The target is arsenate reductase, an enzyme that reduces arsenate to arsenite.

Target sequence: MQIYHNPRCSKSRTALEQAEAFAEKQGESLEVIEYLKTPPTLAELKTLAKQLDTPLRSLVRENEDEYAQLNLAAASDDALLKAIAEHPKLLQRPVLVRDGKATIGRTPEALDAFLK

The binder is an antibody Fv, starting from: VH: QVQLVQSGAEVKKPGASVKVSCKASGYTFTSFEIHWVRQAPGQGLEWMGTIVIKSDFTNYAQKFQGRVSMTRDTSTSTVYMELSSLRYEDTAVYYCARQPSGYIRTPDGYLPDTLDYWGQGTLVTVSS VL: QSVLTQPASVSGSPGQSITISCTGTSSNPIDDDDLSWYQQHPGKAPKLMIYEASKRPSGVSSRFSGSKSGNTASLTISGLQAEDEADYYCFSEGDFDDPVFGGGTKLTVL

A model of the two together, with the target as the first chain:
């Protein structure tokens, strides 16, 4: 299992704690990816987009300066993924990945549904 | 029944250090973070940092990096905040406040994912 | 000097409704998921009034409500009472900057 993590974000810390408890219970490993230090490549982001249980646009943070500066509201899916690859702070967090599926773990409902 | 009880007021000289305690009761201590927030006289609230009780992870405000230290003792359910190299502008009331470390379920949903209970505050006066 | 901008003061009469604003910046935008509002009476610790922009904790009066539109959050107090006279702070976690309180708004009930 993997988590794309920002330790300064409380939602990301909450999801990490639940993912760690789940991985220990299942006896599986957990890889923590601090995506601001080790940014995902465009190829990795394309894979995430296919694995995600929500629309691809949910992977992008609309409140960042680059969202407006790059006119991402009008951008194609490919342009969104390229923008995230070039500006990792645009990535919504945390992202959990397990068994070829991914979710944005920002709610208790999303975490409960995914960590089963 | 949730309580955060802080240590008493302190008077310190410039250049000294202060260590404020925050004793938790009425909840599972290791399921929470403890934040520290200060308020200078007549001023607003200022976030200083947090400590995650279970993991001992700390995150300090950039302004206080190198001067602040947060520790906990799970055997006494107590968090400590130490501020060193005190200045006159460090005169403030210092609050501890809790936040859930994960989603904690209640009959009505889950606990608020923010600073839901606060200590009474500790006045630290820096005076020569 | 807070990156969350609140009006310094607002006032209203008993029974009126008032709104206190909290506006982020482009570098410290407001997310619904981590915005909260705190009430502070003189000499007292802050009390949580609203979390996640619009959710009310148990025991907080329904006269208090929160909303967000774009980069501005709002706390609305309906049916103003004398005990609502206090300071009000918004609080937000930034992704790259430290968590921050707004500068505070003094509510006076006339």
């Amino acid at each position: 299992m993997q988590i794309y993590h920002n330790p300064r974000c409380s939602k990301s810390r909450t999801a990490l704690e639940q993912a760690e408890a789940f991985a220990e219970k299942q006896g599986e490993s957990l890889e923590v990816i601090e995506y601001l230090k080790t940014p995902p490549t465009l190829a990795e982001l394309k894979t995430l987009a296919k694995q995600l249980d929500t629309p691809l646009r949910s992977l992008v943070r609309e409140n960042e300066d680059e969202y407006a500066q790059l006119n991402l509201a009008a951008a194609s899916d490919d342009a969104l993924l390229k923008a995230i690859a070039e500006h990792p702070k645009l990535l919504q967090r945390p992202v959990l990945v397990r068994d070829g599926k991914a979710t944005i773990g920002r709610t208790p409902e999303a975490l409960d549904a995914f960590l089963k | 029944q949730v309580q955060l009880v802080q240590s008493g007021a302190e008077v310190k000289k410039p250049g000294a250090s202060v260590k404020v305690s925050c004793k938790a009761s009425g909840y599972t201590f290791t399921s929470f973070e403890i934040h520290w927030v200060r308020q200078a006289p007549g001023q607003g609230l200022e976030w200083m940092g947090t400590i995650v009780i279970k993991s001992d992870f700390t995150n300090y405000a950039q302004k206080f990096q190198g001067r602040v230290s947060m520790t906990r003792d799970t055997s006494t359910s107590t968090v400590y905040m130490e501020l060193s190299s005190l200045r006159y502008e460090d005169t403030a009331v210092y609050y501890c406040a809790r936040q859930p470390s994960g989603y904690i379920r209640t009959p009505d949903g889950y606990l608020p994912d923010t600073l839901d209970y606060w200590g009474q505050g500790t006045l630290v006066t820096v005076s020569s | 000097q807070s990156v969350l901008t609140q009006p310094a003061s607002v006032s209203g009469s008993p029974g009126q409704s008032i709104t206190i604003s909290c506006t982020g910046t482009s570098s410290n935008p407001i997310d619904d998921d981590d915005l909260s509002w705190y009430q502070q009476h003189p000499g007292k610790a802050p009390k949580l009034m609203i979390y996640e922009a619009s959710k009310r904790p148990s025991g907080v009066s329904s006269r208090f409500s929160g909303s967000k539109s774009g980069n501005t959050a709002s706390l609305t107090i309906s049916g103003l009472q004398a005990e609502d006279e206090a300071d009000y702070y918004c609080f937000s976690e930034g992704d790259f900057d430290d968590p921050v309180f707004g500068g505070g708004t003094k509510l006076t009930v006339l």

The site combines a helical stretch from S10 to Q18, another from P108 to D112, and loops carrying P7, R8, R61 to E64, R106 and T107. It is rich in charged side chains. Antibody residues are labelled HC (heavy chain) or LC (light chain) and numbered sequentially along each chain, while unlabelled residues belong to the target. All structures and binding changes here are computational predictions, not observations. Each variant is built on, and compared with, the best design so far, called the incumbent.

Predicted binding strength for the LC G94T variant is higher than for the starting design. The glycine, in CDR-L3, only grazes R8, and the threonine finds no lasting partner, so contacts do not explain the gain. A branched side chain may restrict the loop's flexibility. This variant becomes the incumbent.

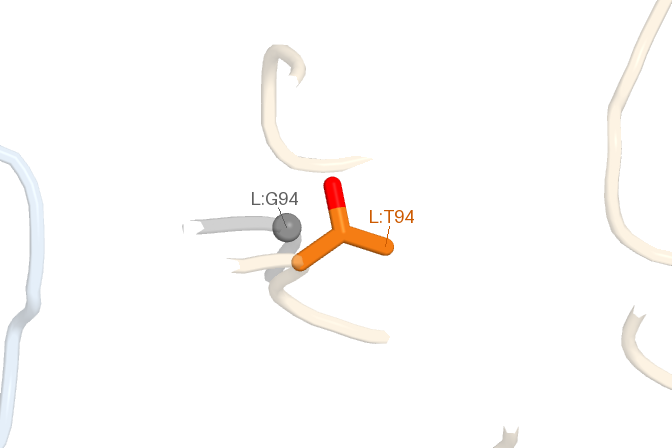
LC G94T, with the old side chain gray and the new one orange; target residues, blue in these close-ups, are too distant to be drawn here. Throughout, dashed lines are the polar contacts of just the one model drawn; a bond that most other predictions lack is treated as absent in the text.

With HC E33Y + LC D33Y, the predicted association deteriorates sharply. HC E33 in CDR-H1 forms a salt bridge with R13, and LC D33 in CDR-L1 forms one with R106. The tyrosines give up both, lying instead against R13 (HC Y33) and against K11 and T107 (LC Y33). Lost charge pairing is a plausible cause, but this variant cannot apportion the blame. Both changes are dropped.

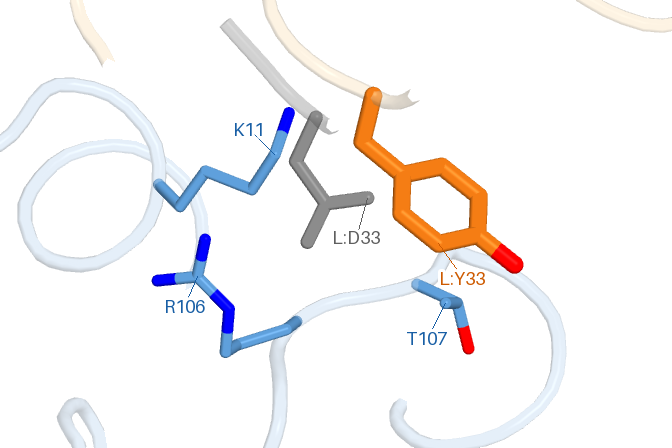
LC D33Y with target K11, R106 and T107.

The modelled interaction of the LC P29K variant gains strength over the incumbent. Proline and lysine both rest against N63 from this CDR-L1 position, so the contacts offer no clear reason. Lysine frees the backbone and brings a positive charge near the acidic residues flanking N63, either of which might help. The change is kept.

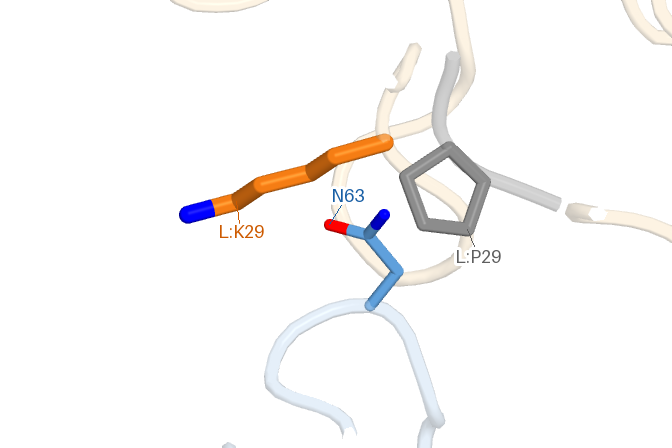
LC P29K with target N63.

Binding strength for HC Y103W is predicted to be level with the incumbent. This CDR-H3 tyrosine nestles among T14, T107, P108 and L111 and hydrogen-bonds to the R106 backbone. Tryptophan loses that bond and the L111 contact but reaches Q18, adding a hydrogen bond through the backbone. The exchange appears even, and tyrosine stays.

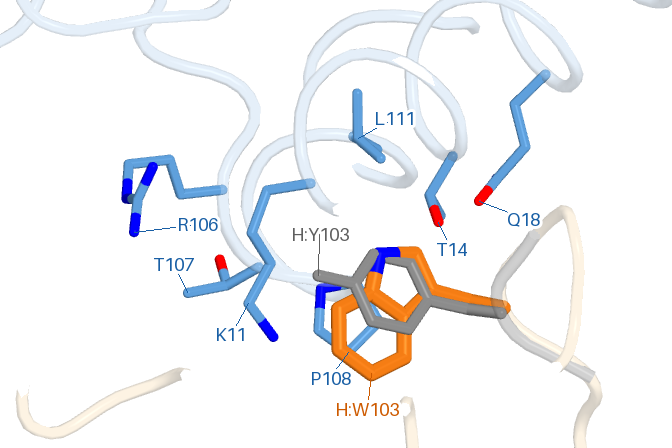
HC Y103W with target T14, Q18, R106, T107, P108 and L111.

With HC Q99K, the computed association improves. Both side chains merely brush S10 from CDR-H3, and the differences lie elsewhere. LC K55 gains a salt bridge with E109, HC N59 bonds to the R8 backbone and LC T94 meets K11, while LC S27 loses its bond to D65. The benefit may therefore come from a shift in how the antibody sits. The lysine is carried forward.

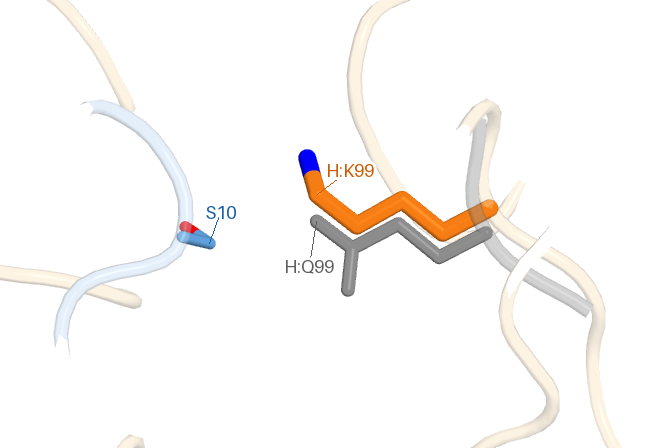
HC Q99K with target S10.

The HC F57Y variant is expected to keep the incumbent's binding strength. Either ring lies against P7 and R13 from CDR-H2, and the added hydroxyl finds no target partner. The ring itself seems to supply the contact, and phenylalanine remains.

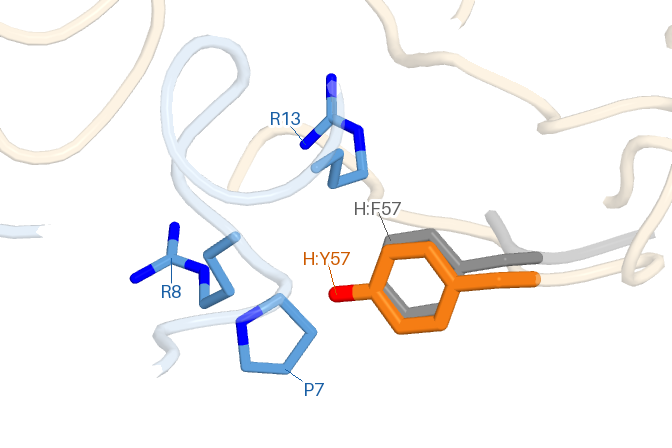
HC F57Y with target P7, R8 and R13.

Predicted binding for LC D95L is level with the incumbent. In the starting design this CDR-L3 aspartate pairs with R61 and R93, but by now it holds R61 and N63 through backbone hydrogen bonds. Leucine preserves these and leans on N63. Bonds that do not need the acidic side chain probably explain the tolerance. The change is not adopted.

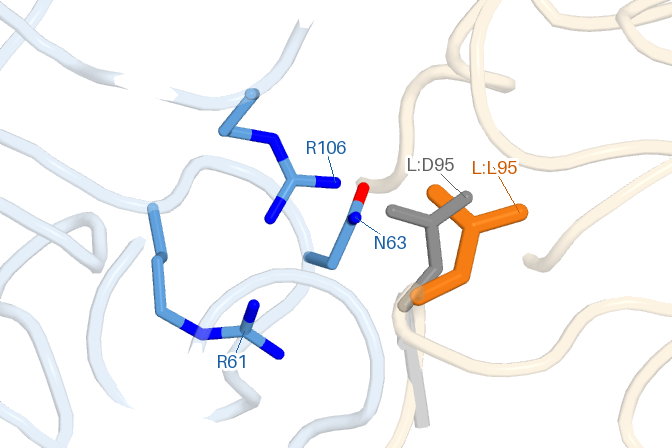
LC D95L with target R61, N63 and R106.

With HC Y110W, the modelled association holds. The CDR-H3 tyrosine covers P108 and hydrogen-bonds to D112. Tryptophan still covers P108 and touches D112 without the bond, so extra surface may offset the lost polar contact. The incumbent stands.

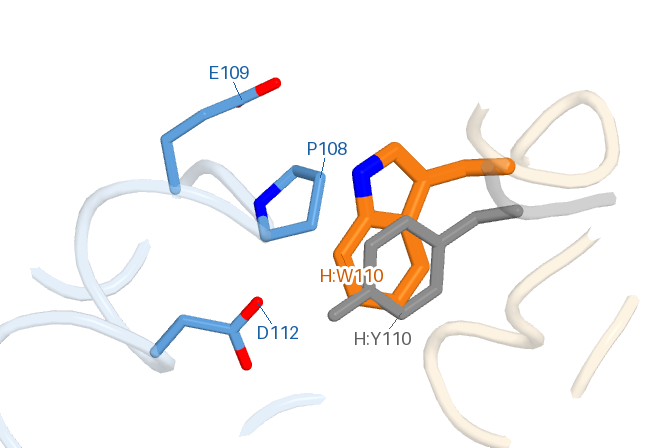
HC Y110W with target P108, E109 and D112.

The HC G102K variant retains the incumbent's predicted strength of interaction. Glycine at this CDR-H3 position hardly reaches T14 and E17. Lysine extends along E17 and Q18 but forms no salt bridge with the glutamate, and elsewhere LC K55 loses E109. There is evidently room for a side chain, though this one brings no net gain and is set aside.

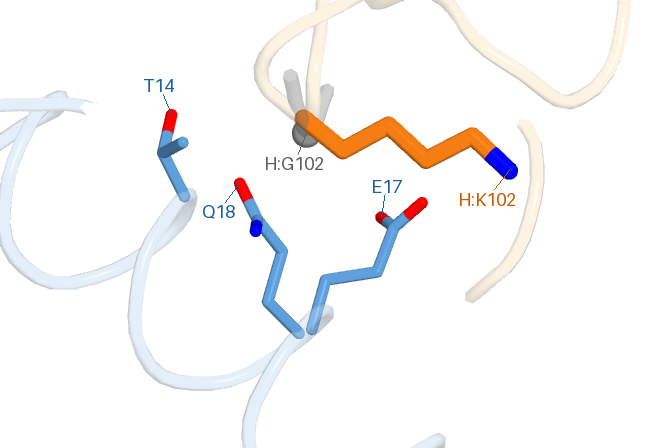
HC G102K with target T14, E17 and Q18.

Computed binding strength for LC K55N is lower than for the incumbent. The CDR-L2 lysine pairs with E109, whereas the shorter, neutral asparagine has no stable target contact. Contacts from HC N59 and LC T94 also disappear. The salt bridge is unlikely to be the whole explanation, since HC G102K loses it without a net penalty. Lysine stays.

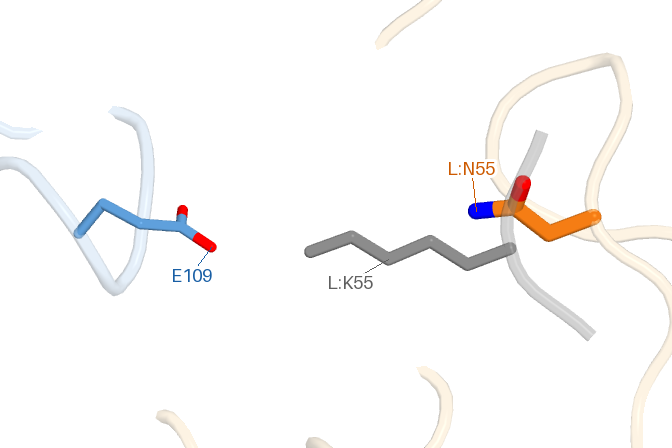
LC K55N with target E109.

With LC N28Y, the predicted association deteriorates greatly. The CDR-L1 asparagine hydrogen-bonds to the N63 backbone, while tyrosine makes no persistent contact. LC T94 also loses C9 and R61, and LC K55 loses E109. A bulky ring probably cannot reproduce the short polar link and may disturb neighbouring loops. The change is rejected.

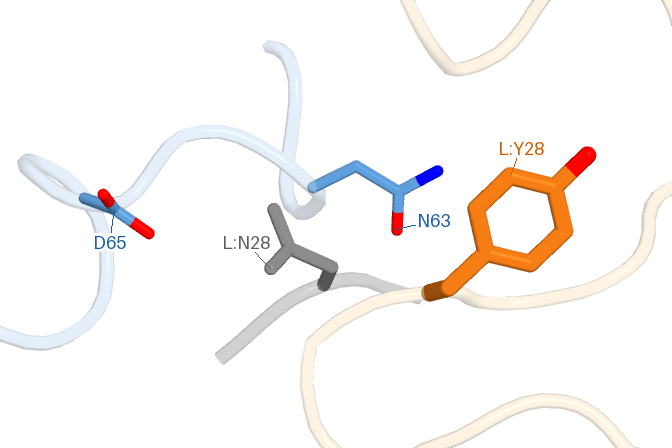
LC N28Y with target N63 and D65.

The interaction of the HC D113Q variant is predicted to keep its strength. The CDR-H3 aspartate forms a salt bridge with K11, and glutamine only skims T14. Among other shifts, HC K99 gains a hydrogen bond to S10, which may compensate. The bridge seems dispensable, but the incumbent is unchanged.

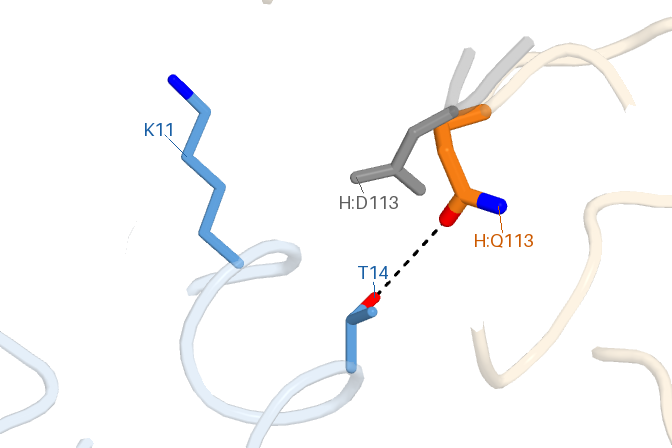
HC D113Q with target K11 and T14.

Modelled binding strength for LC D33Y alone is level with the incumbent. Tyrosine gives up the salt bridge with R106 but keeps the backbone hydrogen bond to K11 and the contact with T107. Meanwhile LC K29 pairs with E62. This points toward HC E33Y, or the combination, as the source of the earlier double variant's loss, although the background has since changed. Aspartate is retained.

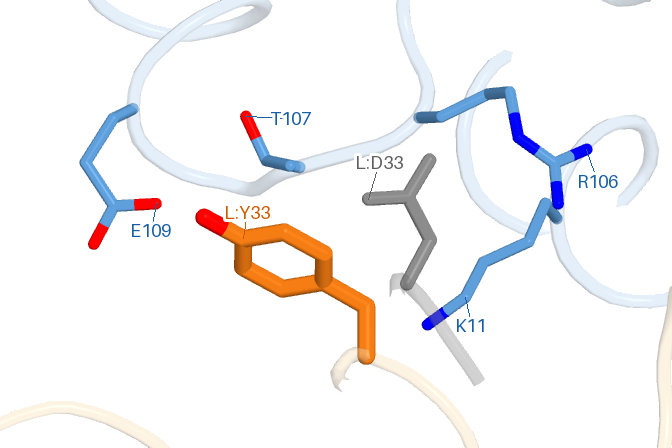
LC D33Y with target K11, R106, T107 and E109.

With HC G102I + HC D113Y, the computed association improves. Isoleucine lies against E17 and Q18, where glycine offers almost no surface. Tyrosine replaces the K11 salt bridge with close contact along K11 and T14, and hydrogen-bonds to T14 and the backbone of S10 and K11. HC K54 also reaches E17, although LC K55 loses E109. Fuller coverage of this helix plausibly explains the gain, but neither change is tested alone. Both are carried forward.

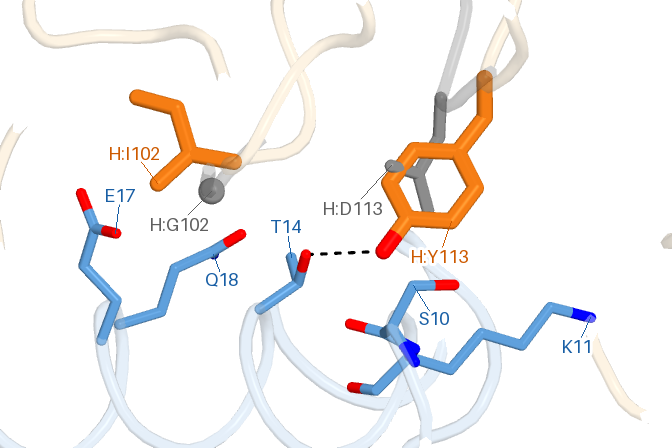
HC G102I + HC D113Y with target S10, K11, T14, E17 and Q18.

The LC D98W variant is expected to interact about as strongly as the incumbent. The CDR-L3 aspartate forms a salt bridge with R8, and tryptophan lies against the same arginine. Arginine can suit either an acid or an aromatic face, which may explain the even trade. Aspartate stays.

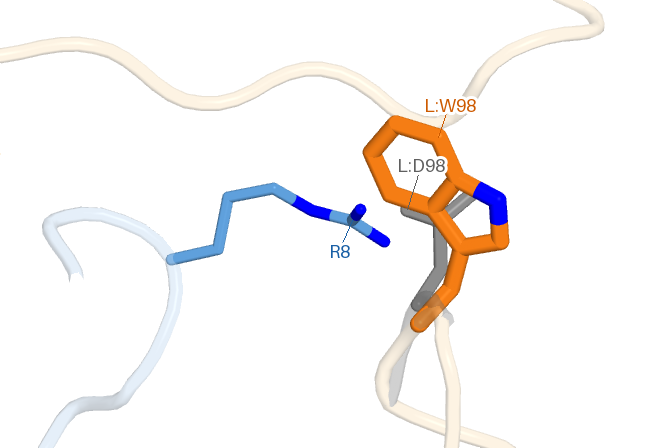
LC D98W with target R8.

The best design overall carries LC G94T + LC P29K + HC Q99K + HC G102I + HC D113Y. It is predicted to bind far better than the starting design, and its interface is modelled with confidence.

Final sequence: VH: QVQLVQSGAEVKKPGASVKVSCKASGYTFTSFEIHWVRQAPGQGLEWMGTIVIKSDFTNYAQKFQGRVSMTRDTSTSTVYMELSSLRYEDTAVYYCARKPSIYIRTPDGYLPYTLDYWGQGTLVTVSS VL: QSVLTQPASVSGSPGQSITISCTGTSSNKIDDDDLSWYQQHPGKAPKLMIYEASKRPSGVSSRFSGSKSGNTASLTISGLQAEDEADYYCFSETDFDDPVFGGGTKLTVL

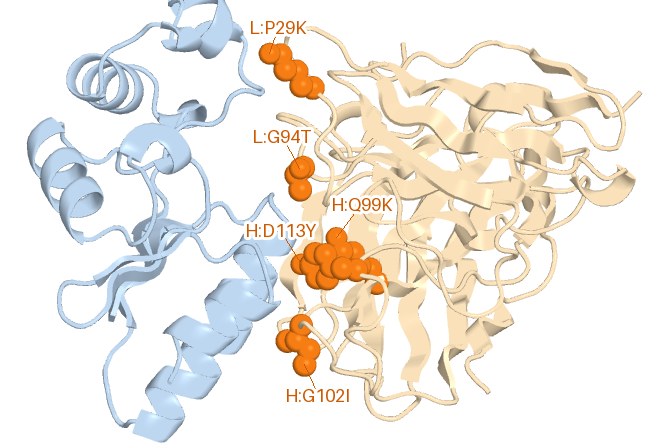
The final complex, with the target pale blue, the binder pale orange and side chains that differ from the start as orange spheres.

Against this target, the predictions favor a CDR-H3 that covers the helix from S10 to Q18 and the patch around P108. Isoleucine at HC 102 together with tyrosine at HC 113 suits the helix, as does lysine at HC 99. HC 103 and HC 110 accept either tyrosine or tryptophan, and HC 57 takes phenylalanine or tyrosine against P7 and R13. In the light chain, threonine at LC 94 and lysine at LC 29 are preferred, for reasons the contacts leave open.

Charge pairs surround this core: HC E33 with R13, HC R105 with D112, LC D31 with R106, LC D33 with K11 and LC D98 with R8. Not every acid is needed, since LC 33, LC 95 and LC 98 each tolerate the neutral replacement tried singly. The predictions argue against replacing the small, polar LC N28 with tyrosine, shortening LC K55 to asparagine, or exchanging the acids at HC 33 and LC 33 for tyrosines together.